Researcher: The target is a CipC-like antibiotic response protein from Puccinia: MGFFDHESEERKQYEDFNDFAPIREHKSKISHELISGAAAYEAAKSWEDHKKRNGEPEDHAKAKEIAAGIAGAFVDRMVETHGLDYIDREKAKREARERVESAIDSNGY

The starting nanobody, numbered sequentially, is: QVQLQESGGGLVQPGGSLRLSCAASGTIANIKYMGWYRQAPGKERELVASISRHGYIIYAESVEGRFTISRDNVKNTLYLQMNSLKPEDTAMYYCRDFDNDSWGQGTQVTVSS

Backbone model:
Amino acid sequence: MGFFDHESEERKQYEDFNDFAPIREHKSKISHELISGAAAYEAAKSWEDHKKRNGEPEDHAKAKEIAAGIAGAFVDRMVETHGLDYIDREKAKREARERVESAIDSNGY
Amino acid sequence: QVQLQESGGGLVQPGGSLRLSCAASGTIANIKYMGWYRQAPGKERELVASISRHGYIIYAESVEGRFTISRDNVKNTLYLQMNSLKPEDTAMYYCRDFDNDSWGQGTQVTVSS
């Protein structure tokens, strides 16, 4: 599927998140936008694995629903794993879902 | 290992400006994360600003809107433009390369009231 290449904002945000989240003095400054991009990137990768195990969804709407669910779960994991309780989790989830859904729309599923 | 040397510190009046430079002995293009810290007498060293290789920037609350971090991968130099300086900005300023856990020697900034 490869929705997000090396030049995509989401790939860059995934890399930045992984570099910043472990650093204690930076945790309070991690934005919901960085989380949403990183989660959308991870969701796209995980979506490829889901398709390999379960087959292509029958329609475009189902593909978006599955990928959006994965994106929301990654936001929850990132917040919980790194203790980012100050983050507006629902806003980060909404943005992550929108970003992965947009990528699916652009690739014509 | 890349060596770091800060410069540009000095004495300045409140409201003034300074530009700090951190010259690296080699390429910084592959360094994932660099930043500026400061330490005032009797205080702990604190993060002032940081910048990723992709341009993601974090500022301390106390300097946001007044300071600008940038990096020049051609000149292998990290910059801190400090505007609207206040007496509480007085400190020794250090450049850090997080990838190699390397620090410069520091440059003193003094804002006299």

Modeller: All structures and binding effects here are computed, and none has been measured.

Researcher: The first round is Y56Q/R96E/F98I. What do those binder residues touch?

Modeller: Tyr56 in CDR2 lies against target Asp16, Phe20 and Leu34 and hydrogen-bonds to the backbone of Lys29 and Ser31. In CDR3, Arg96 grazes target Glu25, while Phe98 contacts Ile23 and His26. Predicted binding is greatly reduced, with no reliable pose. Losing two aromatic rings may matter, but the mutations cannot be separated.

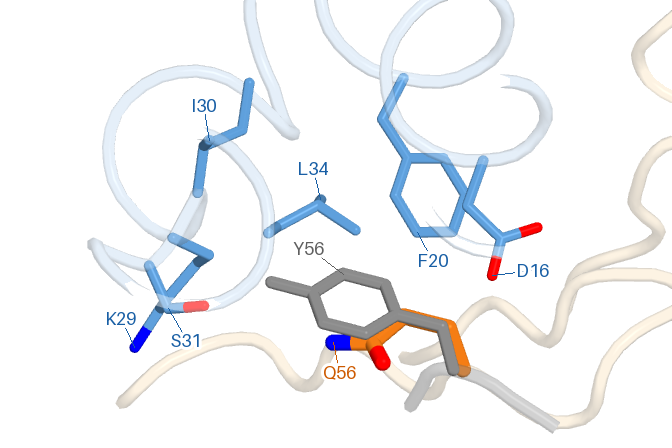
Y56Q near target Asp16, Phe20 and Leu34, with the old side chain gray, the new one orange and target residues blue. In every panel, a dashed line is a polar contact in that particular model; only those that persist from model to model count as bonds in the text.

Researcher: The starting design remains the reference, then. What about S52I/Y59L in CDR2?

Modeller: Ser52 hydrogen-bonds to target Asp16 and sits against Phe20; Tyr59 only brushes Lys29. The modelled interface deteriorates sharply, leaving the binder's placement uncertain. Isoleucine cannot keep serine's hydrogen bond and may crowd the site.

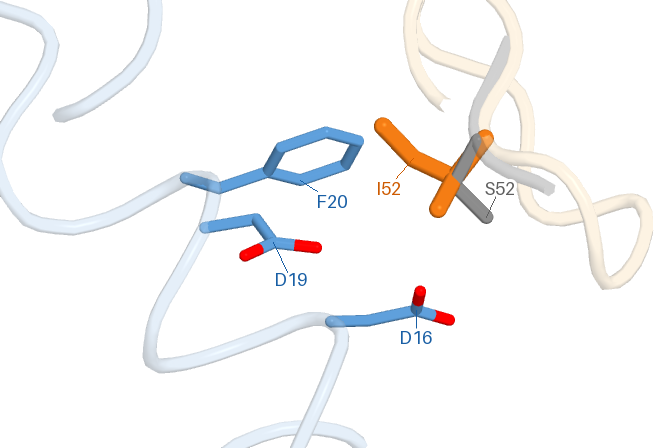
S52I, laid onto the reference pose, near target Asp16, Asp19 and Phe20.

Researcher: And Y59L alone?

Modeller: With only that light contact to target Lys29 at stake, predicted binding is essentially unchanged. Leucine brushes the same residue, which points to S52I as the previous round's problem. The reference stays.

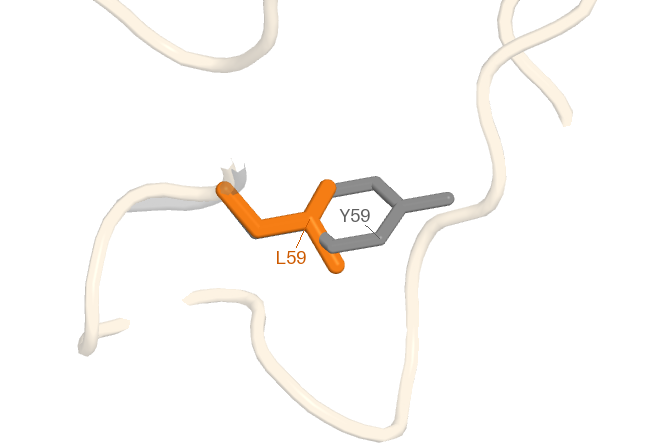
Y59L, with no target residue close enough to be drawn.

Researcher: What does Y56F do?

Modeller: It removes the hydroxyl from the tyrosine that bonds to the target backbone at Lys29 and Ser31. The predicted effect is strongly negative, and no dependable pose emerges. Since the ring survives, hydrophobic packing alone seems insufficient here.

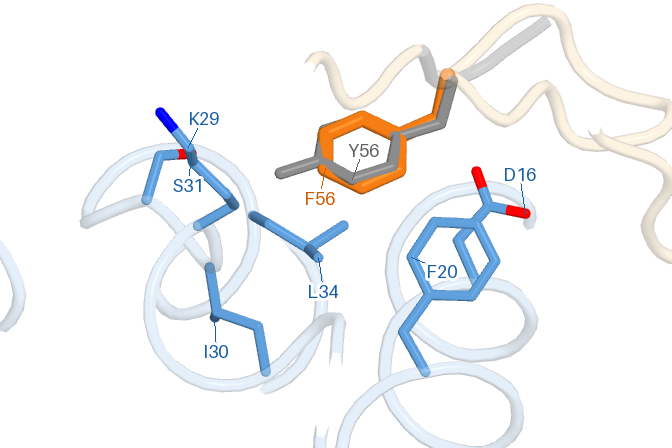
Y56F near target Phe20, Lys29, Ser31 and Leu34.

Researcher: Next is S50H, also in CDR2.

Modeller: Ser50 just reaches target His26. Predicted binding stays about level, so the reference stands. The new histidine rests against His26, but binder Phe98 loses its contact there, so one contact may simply replace another.

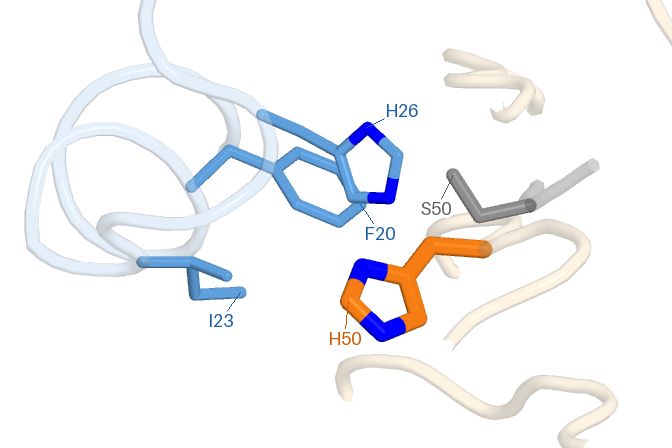
S50H near target Phe20, Ile23 and His26.

Researcher: How about S50G/Y56F/F98M?

Modeller: Binder Ser50 and Phe98 both border target His26, and Tyr56 supplies the bonds to the target backbone. The modelled interface deteriorates severely, with no trustworthy pose. Y56F did as much alone, so this says little about the others.

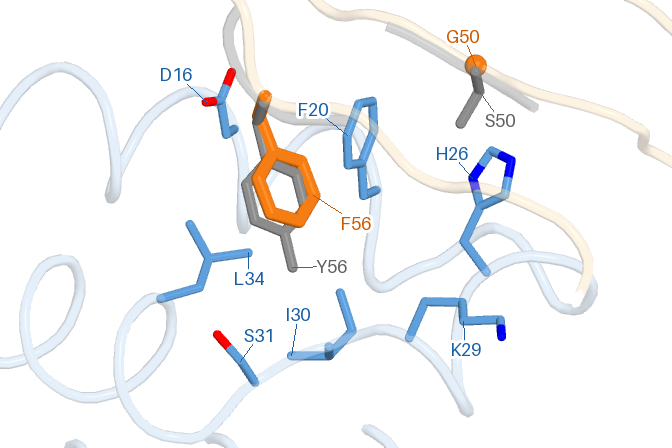
Y56F and S50G near target Phe20, His26, Lys29 and Ser31.

Researcher: What happens with H54K?

Modeller: His54 in CDR2 lies against target Lys12 and Asp16 and hydrogen-bonds to Glu15. Predicted binding is much reduced, and the pose becomes unreliable. Despite the neighbouring acids, a flexible lysine may fit less well than the ring, and target Lys12 could repel it.

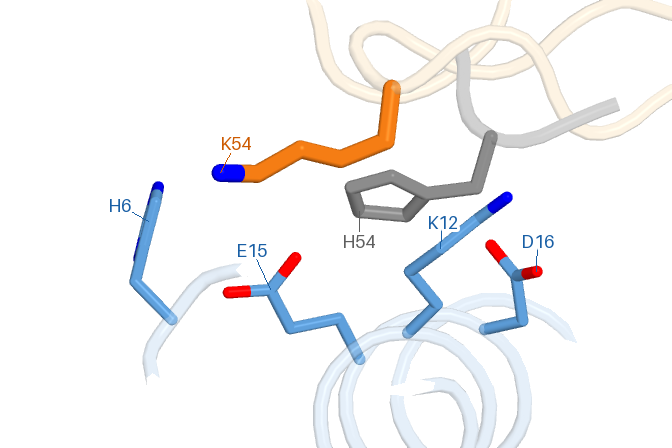
H54K near target Lys12, Glu15 and Asp16.

Researcher: And H54Q, which is uncharged?

Modeller: Replacing the same histidine beside target Glu15 again has a strongly negative predicted effect, without a settled pose. Glutamine can hydrogen-bond too, so histidine's particular shape and bonding geometry probably matter.

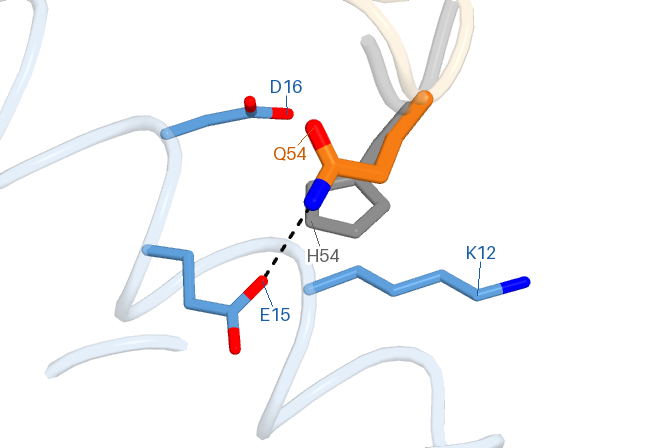
H54Q near target Lys12, Glu15 and Asp16.

Researcher: Then R53Q/Y56H/I58F, all in CDR2?

Modeller: Arg53 forms a salt bridge with target Glu15, Tyr56 reaches Leu34 and the nearby backbone, and Ile58 nestles against Phe20, His26 and Lys29. Predicted binding is reduced substantially, and the binder cannot be placed with confidence. Lost charge, shorter reach or added bulk could each contribute.

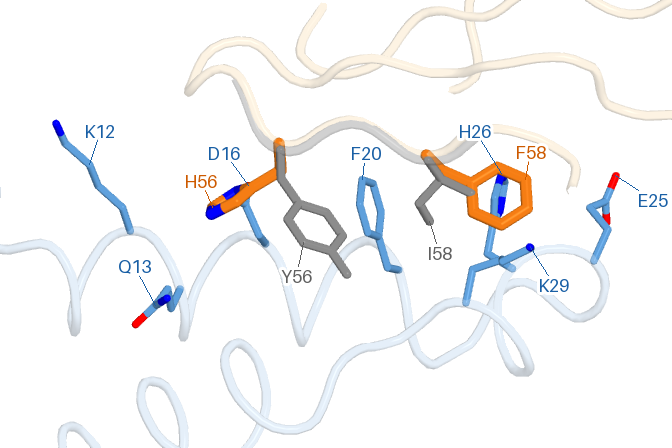
Y56H and I58F, laid onto the reference pose, near target Asp16, Phe20, His26 and Lys29.

Researcher: What about K32Y/Y33L/S50H?

Modeller: In CDR1, Lys32 contacts target Asp19, and Tyr33 covers Phe20, Ile23 and His26, the residue Ser50 grazes. The modelled interface deteriorates heavily and has no reliable arrangement. S50H was tolerated alone, so suspicion falls on the CDR1 pair without singling out either.

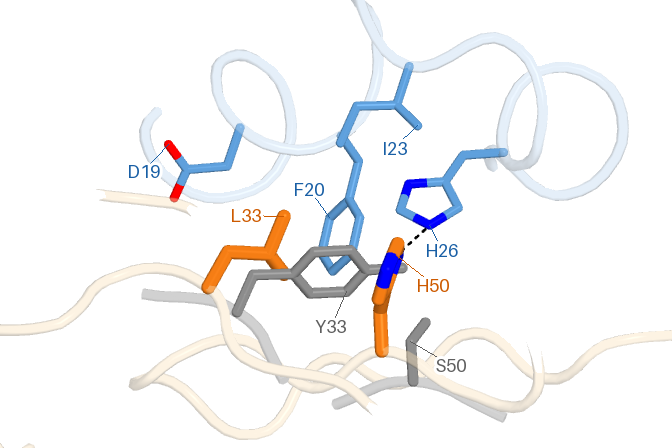
Y33L and S50H near target Asp19, Phe20, Ile23 and His26.

Researcher: And S50G by itself?

Modeller: It removes the serine side chain that skims target His26. The predicted effect is neutral. Glycine makes no persistent target contact, suggesting that serine contributes little in this design, which remains the reference.

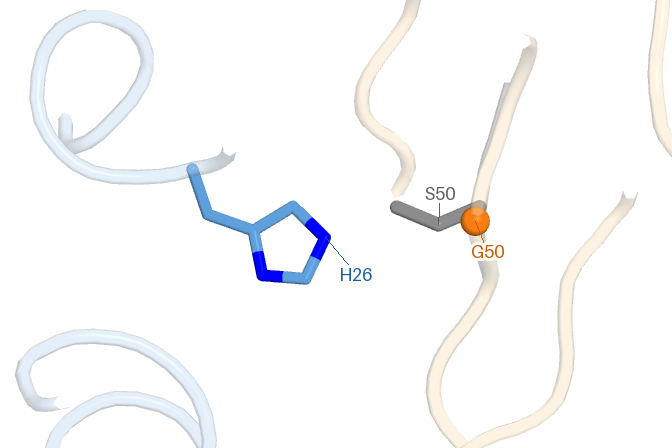
S50G near target His26.

Researcher: How does H54Y/Y59W fare?

Modeller: His54 holds the hydrogen bond to target Glu15, while Tyr59 is marginal at Lys29. Predicted binding is reduced, and the pose is doubtful. Tyrosine may be too large to mimic histidine, though the tryptophan could share responsibility.

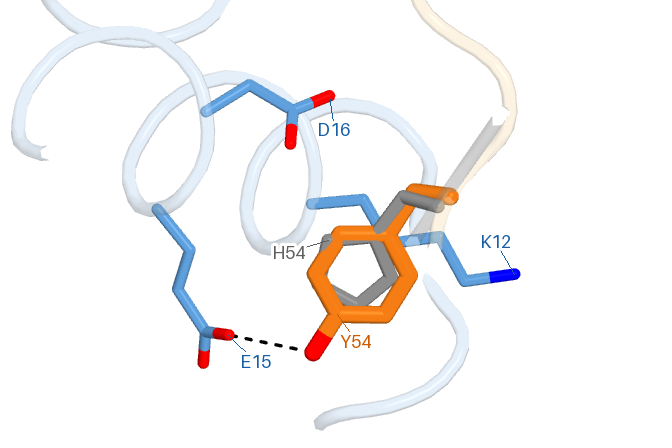
H54Y near target Lys12, Glu15 and Asp16.

Researcher: What does F98H do in CDR3?

Modeller: Phe98 leans on target Ile23 and His26. With histidine, the modelled interface improves, making this the new reference. His98 itself only skims Ile23, but binder Ser50 settles against His26, Tyr56 adds a hydrogen bond to Ser31, and framework Glu64 forms a salt bridge with Lys29. The gain may come from a small repositioning of the binder.

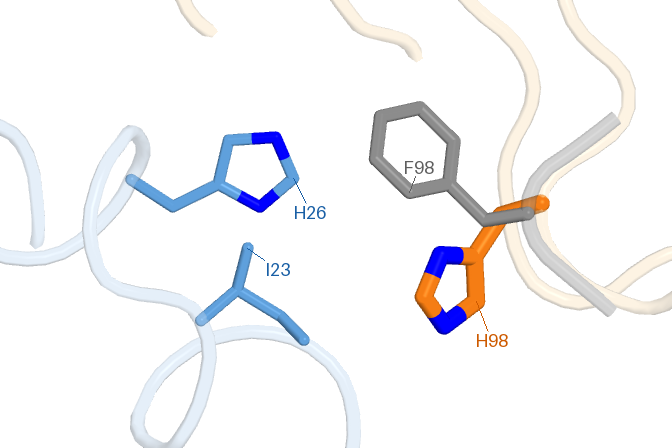
F98H near target Ile23 and His26.

Researcher: On that background, what about Y56S/I58T?

Modeller: Tyr56 and Ile58 both contact target Phe20, with the tyrosine also bonding to Ser31 and the isoleucine touching His26 and Lys29. The predicted effect is very negative, with no credible pose. These smaller, polar replacements probably leave Phe20 poorly covered.

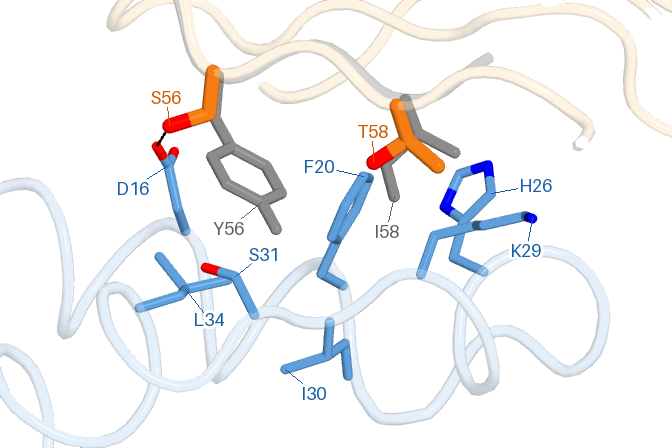
Y56S and I58T near target Phe20, His26, Lys29 and Ser31.

Researcher: And S50T/H98N?

Modeller: In the reference, Ser50 touches and hydrogen-bonds to target His26, while His98 skims Ile23. Predicted binding is about the same, so neither mutation is kept. Thr50 retains the bond and adds contact with Phe20, but Asn98 has no lasting contact and binder Tyr56 loses a bond to Ser31. These changes may cancel.

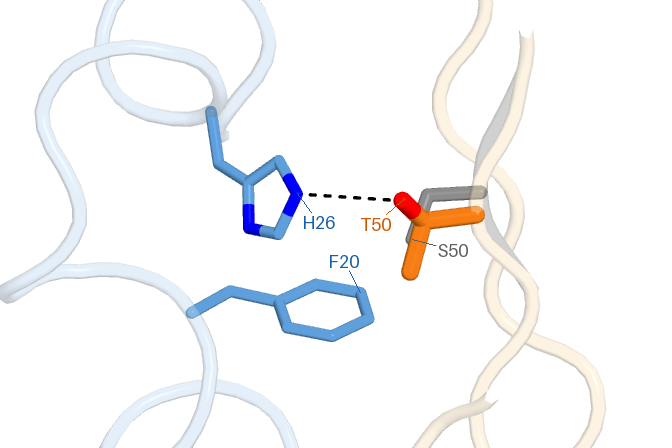
S50T near target Phe20 and His26.

Researcher: Next comes Y33I/I51L.

Modeller: Tyr33 spans target Phe20, Ile23 and His26, and Ile51 in CDR2 hardly reaches Phe20. Predicted binding is improved, and both mutations join the reference. Ile33 contacts Asp19, Phe20 and His26, while Leu51 stays peripheral. Binder framework Leu47 gains contact with His26, although Glu64 loses its salt bridge. A smaller residue at 33 may allow a closer fit, but neither mutation is isolated, and the earlier variant containing Y33L fared poorly.

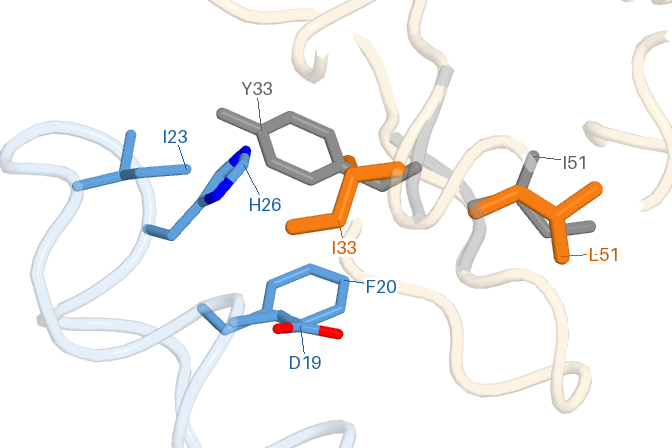
Y33I and I51L near target Asp19, Phe20, Ile23 and His26.

Researcher: What about S50H/Y56R/Y59S?

Modeller: Ser50 now touches target Phe20 and bonds to His26. Tyr56 lies against Asp16, Phe20 and Leu34 and bonds to Ser31, and Tyr59 brushes Lys29. The modelled interface improves, and all three are kept. Arg56 preserves the packing and forms salt bridges with Glu9 and Asp16. His50 contacts Ile23 and bonds to His26, and Ser59's backbone bonds to Lys29. Binder Ile33 loses His26, and framework Tyr37 loses Glu25. Arginine plausibly supplies both reach and a polar tip suited to these acids, though the credit cannot be divided.

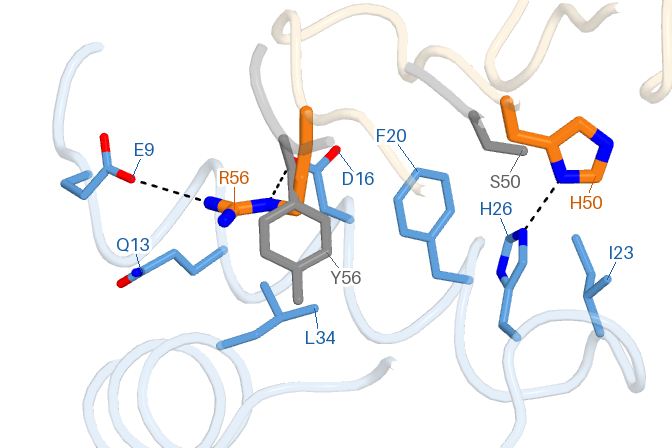
Y56R and S50H near target Glu9, Asp16, Phe20 and His26.

Researcher: Which design is best overall?

Modeller: This last one, carrying Y33I/S50H/I51L/Y56R/Y59S/F98H. Its pose is confidently modelled, and predicted binding is greatly improved over the start: QVQLQESGGGLVQPGGSLRLSCAASGTIANIKIMGWYRQAPGKERELVAHLSRHGRIISAESVEGRFTISRDNVKNTLYLQMNSLKPEDTAMYYCRDHDNDSWGQGTQVTVSS

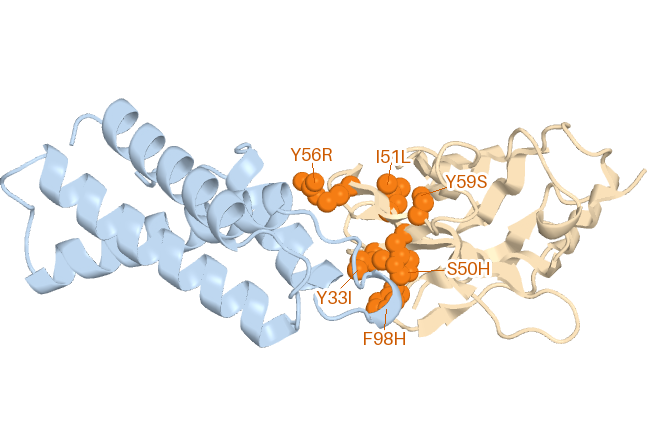
The final complex, with the target pale blue, the binder pale orange and side chains that differ from the start as orange spheres.

Researcher: What does this target want from a binder?

Modeller: The predictions favor an interface led by CDR2, covering target Phe20 and meeting the surrounding acids with polar groups. Binder Ile33 and Ile58 provide hydrophobic cover, small Ser52 bonds to Asp16, and Arg53 and His54 engage Glu15. Position 56 appears to need a long side chain with a polar tip: tyrosine, or arginine in the final context. Position 50 accepts several residues near target His26, position 59 tolerates some change, and histidine is favored over phenylalanine at 98. The predictions argue against replacing His54, putting a bulky hydrophobic residue at 52, or giving 56 a short or purely nonpolar side chain.